Substitutions in a minibinder against an EthD domain-containing protein

Target, a bacterial EthD domain-containing protein: MYRLSVLYPPPADPDHFRTYYVENHLPLAAKLPGLRTMRYAFDVAAVDGTSPYFAIWEGEFDSAAAMAEAMSSPQGRAVADDVPNYATGGAHVVHYAPVEPAH

Starting minibinder: LLGDFYLIKMMMPQELREKLGDAFNRIDSLAKEIMDMLKNGGDFDEILEKVDEAIKIAKENIPEGGAFFEKLYRFFLALKEDVKRRKREKLKSQ

Modelled complex:
Amino acid sequence: MYRLSVLYPPPADPDHFRTYYVENHLPLAAKLPGLRTMRYAFDVAAVDGTSPYFAIWEGEFDSAAAMAEAMSSPQGRAVADDVPNYATGGAHVVHYAPVEPAH
Amino acid sequence: LLGDFYLIKMMMPQELREKLGDAFNRIDSLAKEIMDMLKNGGDFDEILEKVDEAIKIAKENIPEGGAFFEKLYRFFLALKEDVKRRKREKLKSQ
Repeated sequence: MYRLSVLYPPPADPDHFRTYYVENHLPLAAKLPGLRTMRYAFDVAAVDGTSPYFAIWEGEFDSAAAMAEAMSSPQGRAVADDVPNYATGGAHVVHYAPVEPAH
Repeated sequence: LLGDFYLIKMMMPQELREKLGDAFNRIDSLAKEIMDMLKNGGDFDEILEKVDEAIKIAKENIPEGGAFFEKLYRFFLALKEDVKRRKREKLKSQ
């Protein structure tokens, strides 16, 4: 299992982000080859104060190689090309292999 | 490694798209060509020429492009080493 996470700082136009993201971006992300699951959230709350993130997206692949193949595909390019249409606050992108704690 | 380019592209600040769009568009075009050539068994020396051009453009734009263009620069440096490794592995198999 390998996870890709995208954390979006607050954009200039949050209402546009919400509408555009759900209607246009998520359908593109759903087409990523090898993507097994994805989840997203708005209304990200900080424990204290204002959250540094407006939205979070998470996707899971079988492996780092599967994620790399997806992101180097035409669909991966389409996802990357679309981000400026809604994410005026930018995006922080991380990926990692989750480790299950030993028993 | 190759998938990292589009992940980096996703992080591009909007003001840099306006200021340095032409420089970035050339890098983006080179990245696409490099990826296609690596997938289709293209000539490694030709690929390395394209990687070197991307390195040059990224480096030249670090003063105005800051951390984002430094990230591009380091990505293509790592890609260069990966392509050189692939070339060496192919030669060993001959």

All structures and binding effects described here were computed, and however believable, they are predictions rather than measurements.

1. The binder substitution M10->F scored far below the starting design, which served as the first reference. From the binder's first helix, M10 had nestled against a hydrophobic patch formed by target V6, V79, A80, V83 and V93. With phenylalanine there, the complex could not be modelled with confidence. Methionine can bend to follow a surface, and a rigid ring may have been harder to accommodate.

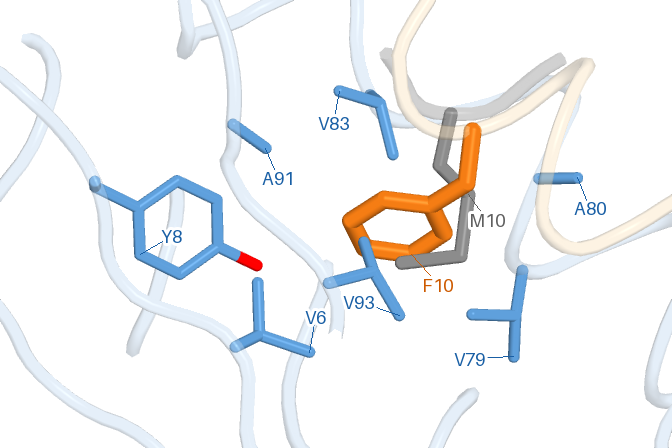
Binder M10->F near target V6, V79, A80, V83 and V93, with the old side chain in gray, the new one in orange and target residues in blue. These views use one predicted model apiece and draw its polar contacts as dashes; the description keeps to bonds found in a majority of the models.

2. With G3->F, the binder scored below the reference. Its glycine had only grazed target A68, M71 and S72, and the variant had no reliable placement on the target. Perhaps the first helix passed too close to leave room for a ring, although there were no dependable new contacts to confirm this.

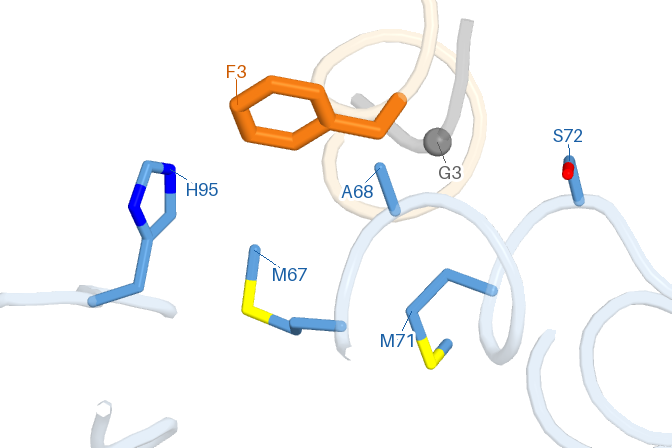
Binder G3->F beside target M67, A68, M71, S72 and H95.

3. M10->Y put the binder far below the reference. As in round 1, the methionine's fit against the hydrophobic patch gave way to an uncertain binding arrangement. Tyrosine probably shared phenylalanine's shape problem, while adding a hydroxyl that would be costly to bury without a hydrogen-bond partner.

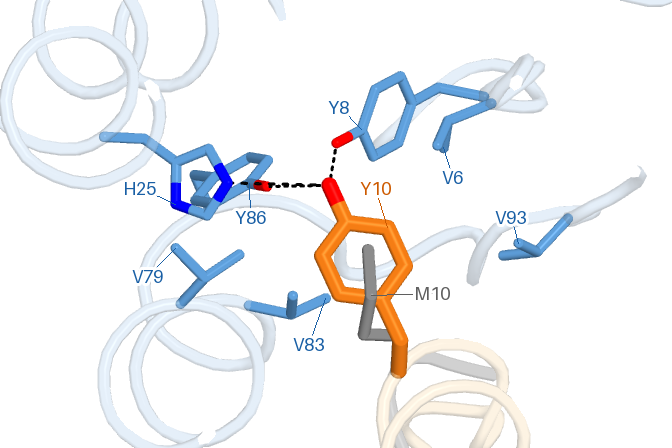
Binder M10->Y among target V6, Y8, H25, V79, V83, Y86 and V93.

4. The pair Y6->Q + M35->Q scored above the reference, and both substitutions were carried forward. Binder Y6 had rested against target M71, S72, R77 and A80 and hydrogen-bonded to R77. The slimmer glutamine gave up that bond and the S72 contact but kept the remaining packing. On the binder's second helix, M35 had hardly reached target S72, whereas Q35 lay against it and hydrogen-bonded to its backbone. Binder K9 also stopped packing against target D81. The new backbone bond was a plausible benefit, but neither substitution was tested alone.

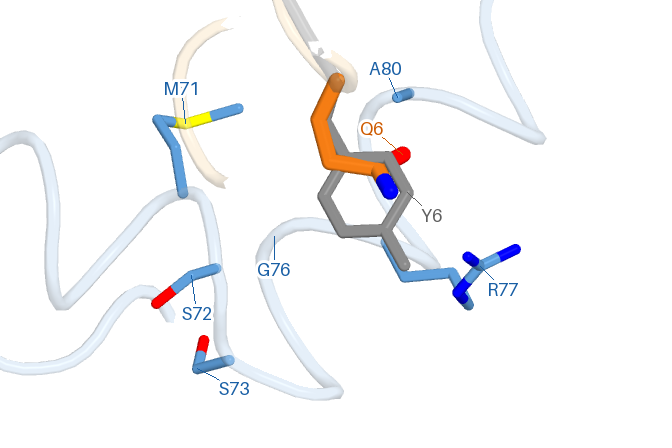
Binder Y6->Q with target M71, S72, R77 and A80.

5. Q6->R in the binder scored far below the new reference. The glutamine had fitted against target M71, R77 and A80, while arginine yielded no trustworthy model of the complex. A longer, positively charged side chain next to target R77 could have caused both crowding and repulsion, which the neutral glutamine would have avoided.

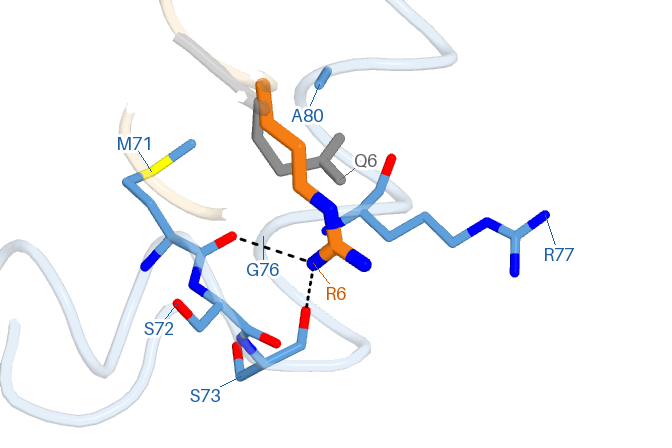
Binder Q6->R alongside target M71, G76, R77 and A80.

6. After Q35->Y, the binder scored about level with the reference, so glutamine stayed. Tyrosine reproduced both the packing against target S72 and the hydrogen bond to its backbone. An amide and a phenol can each donate such a bond, and the ring apparently added little.

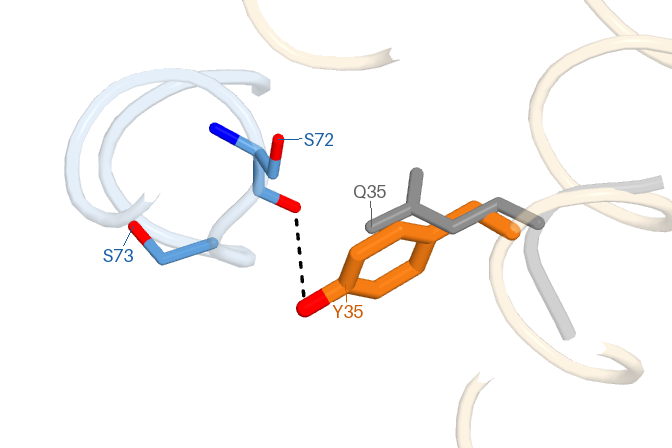
Binder Q35->Y next to target S72 and S73.

7. D28->E dropped the binder far below the reference. On the second helix, binder D28 had formed a salt bridge with target R77 while sitting near the negatively charged target D81. Glutamate lost the bridge but remained near that like charge, and binder K9 resumed packing against target D81. The extra methylene seemed to spoil the attraction without relieving the repulsion. Conserving the charge had not conserved the interaction.

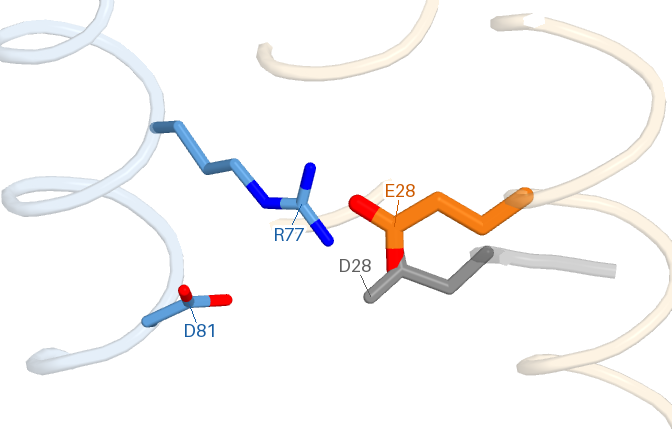
Binder D28->E with target R77 and D81.

8. The binder carrying L7->I scored below the reference. Leucine had contacted target L4, M71 and V93 in the reference model; isoleucine kept the latter two but exchanged L4 for M67. These side chains are equal in size and similarly hydrophobic, so shape was the likely difference. Isoleucine branches closer to the backbone, which may have limited its reach toward the target strand bearing L4, and it is also less suited to helices.

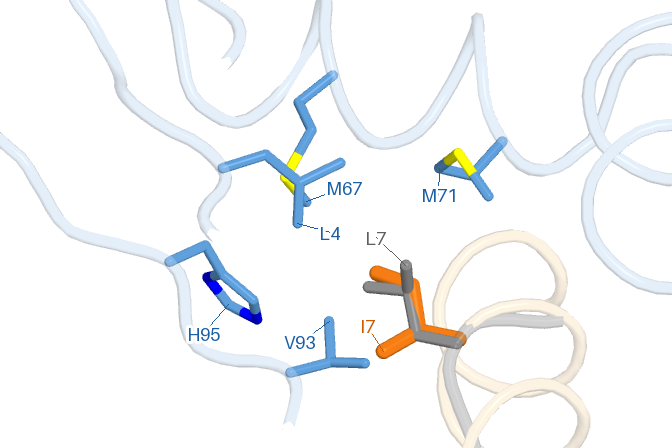
Binder L7->I among target L4, M67, M71 and V93.

9. Together, Q14->S + Q35->S scored below the reference. Binder Q14 had only skimmed target P84 and T88, and serine gained a hydrogen bond to the backbone of T88, in a target loop. At binder position 35, serine lost the packing and backbone bond to target S72, presumably because it was too short. That loss may have outweighed the gain, though the two effects were not separated.

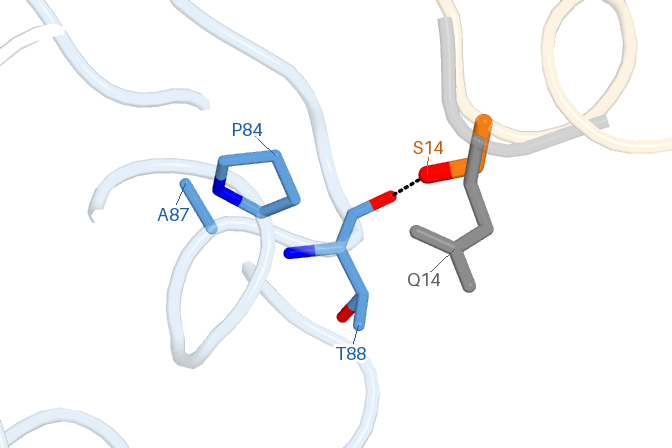
Binder Q14->S near target P84, A87 and T88.

10. D4->Y lifted the binder above the reference and was kept. The aspartate had made only glancing contact with target H95, whereas tyrosine lay against target M67, A68 and H95. A broad aromatic ring can cover methionine and alanine side chains better than a small charged group can, so the gain probably came from extending the first helix's nonpolar footprint.

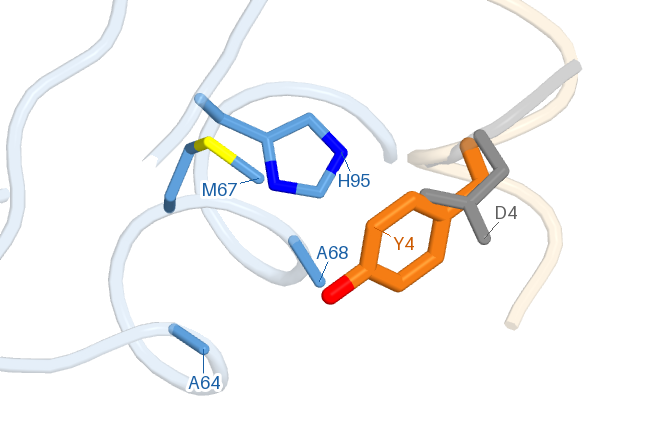
Binder D4->Y beside target A64, M67, A68 and H95.

11. V51->I left the design roughly even with the reference and was not retained. This position lay on the binder's third helix, where neither valine nor isoleucine made a lasting contact with the target. The result was consistent with a mild change away from the interface.

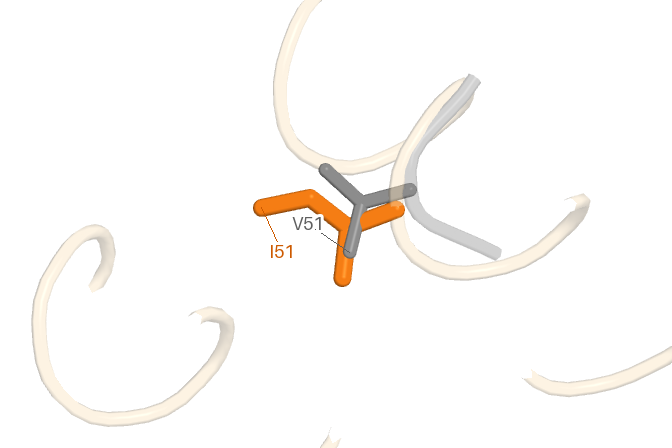
Binder V51->I, with no target residue near enough to be drawn.

12. The combination L7->F + M10->E scored far below the reference. Binder L7 had been packed against target L4, M67, M71 and V93, and binder M10 against target V6, A80, V83 and V93. No convincing bound arrangement emerged for the variant. Burying a carboxylate among nonpolar groups is costly, and the larger ring might have added crowding, but the blame could not be divided between them.

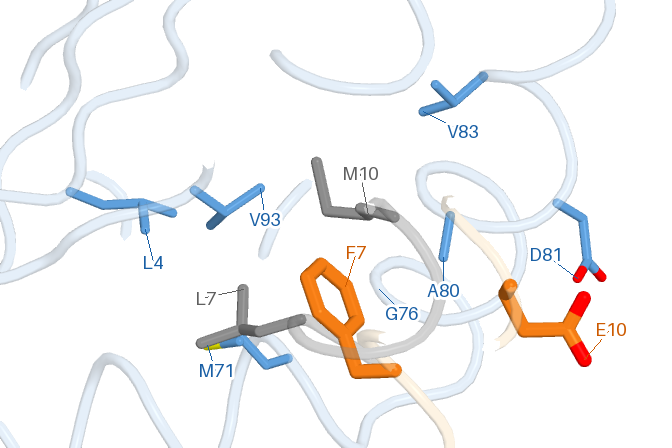
Binder L7->F + M10->E with target L4, M71, A80, V83 and V93.

13. K39->R scored on a par with the reference, and lysine was kept. Binder K39 had hydrogen-bonded to the backbone of target S72 in the starting design but had no persistent contact by this round. Arginine made a salt bridge with target E69 and hydrogen bonds with target S72, including its backbone. These contacts did not explain the flat result; possibly competition from water and the cost of ordering a long side chain offset them.

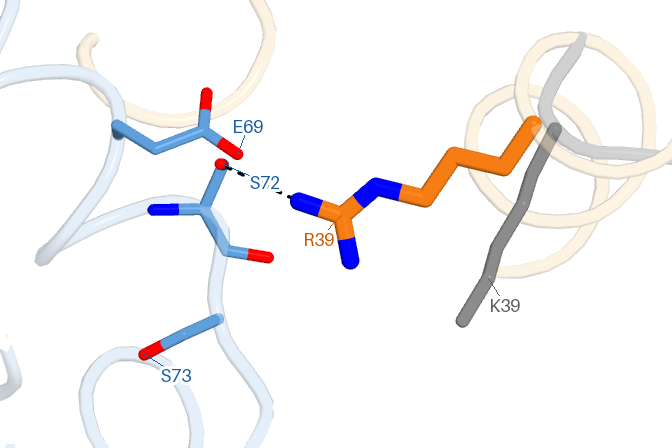
Binder K39->R near target E69, S72 and S73.

14. With M10->F + Q14->S, the design fell far below the reference. Binder F10 kept the methionine's contacts with target V6, A80, V83 and V93 and added target M71 and V79. Binder S14 replaced the glutamine's packing against target T88 with a hydrogen bond to that residue's backbone. The contacts alone did not account for the drop. Since M10->F had also fared badly by itself in round 1, a strained fit of the ring was the likelier cause.

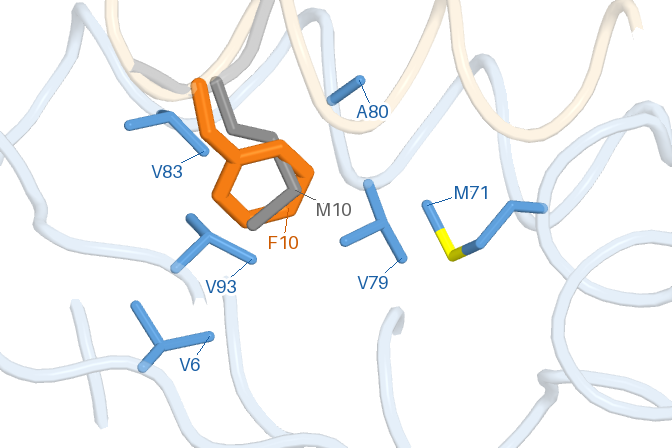
Binder M10->F among target V6, M71, V79, A80, V83 and V93.

15. M11->Q scored above the reference and was carried forward. Binder M11 had simply leaned against target V93; glutamine preserved that contact and added a hydrogen bond to its backbone. Target V93 lay in a strand, where an available backbone group could offer an amide a well-positioned partner. That bond probably explained the gain, which came even though binder M10 lost contact with target V6.

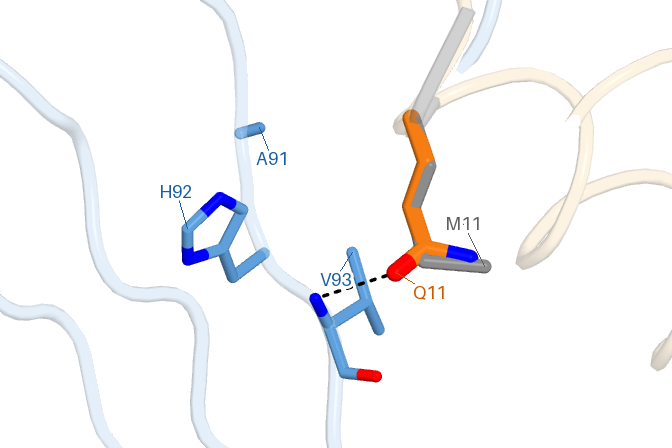
Binder M11->Q beside target A91, H92 and V93.

16. Y4->L + Q6->Y landed far below the reference. Binder Y4 had covered target M67 and A68, while leucine left both and merely brushed target H95. Restoring tyrosine at binder position 6 kept the contacts with target M71 and R77 but traded A80 for S72, without the hydrogen bond to R77 seen at the start. Binder K9 again packed against target D81. Losing the ring at position 4 plausibly hurt, in line with round 10, although either substitution could have contributed.

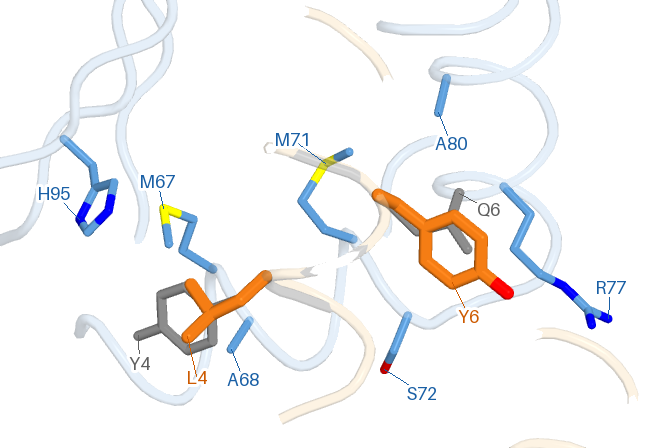
Binder Y4->L + Q6->Y with target M67, A68, M71, S72, R77, A80 and H95.

The best design was the one from round 15, carrying D4->Y + Y6->Q + M11->Q + M35->Q. It scored far above the starting binder, and its interface was predicted with confidence.

Final minibinder: LLGYFQLIKMQMPQELREKLGDAFNRIDSLAKEIQDMLKNGGDFDEILEKVDEAIKIAKENIPEGGAFFEKLYRFFLALKEDVKRRKREKLKSQ

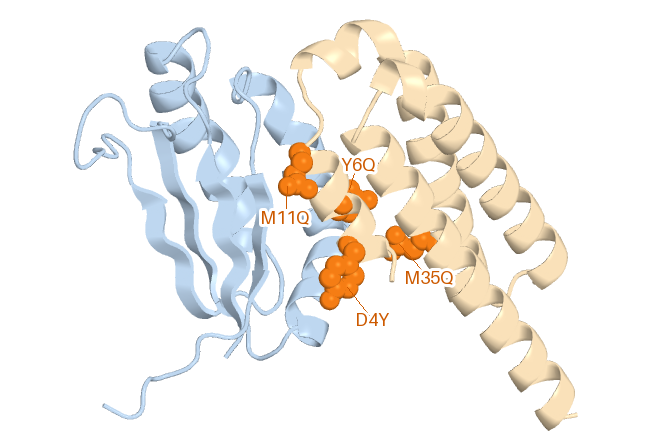
The whole final complex, with the target in pale blue, the binder in pale orange and the side chains that differ from the start as orange spheres.

Against this target, the predictions favored a first helix with closely fitted nonpolar side chains: binder Y4 over target M67 and A68, binder L7 against target L4, M67, M71 and V93, and a flexible binder M10 against target A80, V83 and V93. They also favored neutral polar side chains long enough to reach the target backbone, with binder Q11 bonding to target V93, and glutamine or tyrosine at binder position 35 bonding to target S72. Binder Q6 fitted beside target M71, R77 and A80, though its advantage over tyrosine was never isolated. Salt bridges from binder D28 to target R77 and from binder K9 to target D81 completed the modelled interface, along with binder R17 resting on target P84 and binder K32 on target R77; of these charged binder residues, only D28 was varied.

The predictions disfavored aromatic rings at binder position 10, phenylalanine at 3, arginine at 6, isoleucine at 7 and glutamate at 28. Evidence from paired substitutions also argued, less directly, against leucine at 4, phenylalanine at 7, an acid at 10 and a short serine at 35. Overall, they favored side chains of suitable shape and reach, and extra contacts alone did not ensure better predicted binding.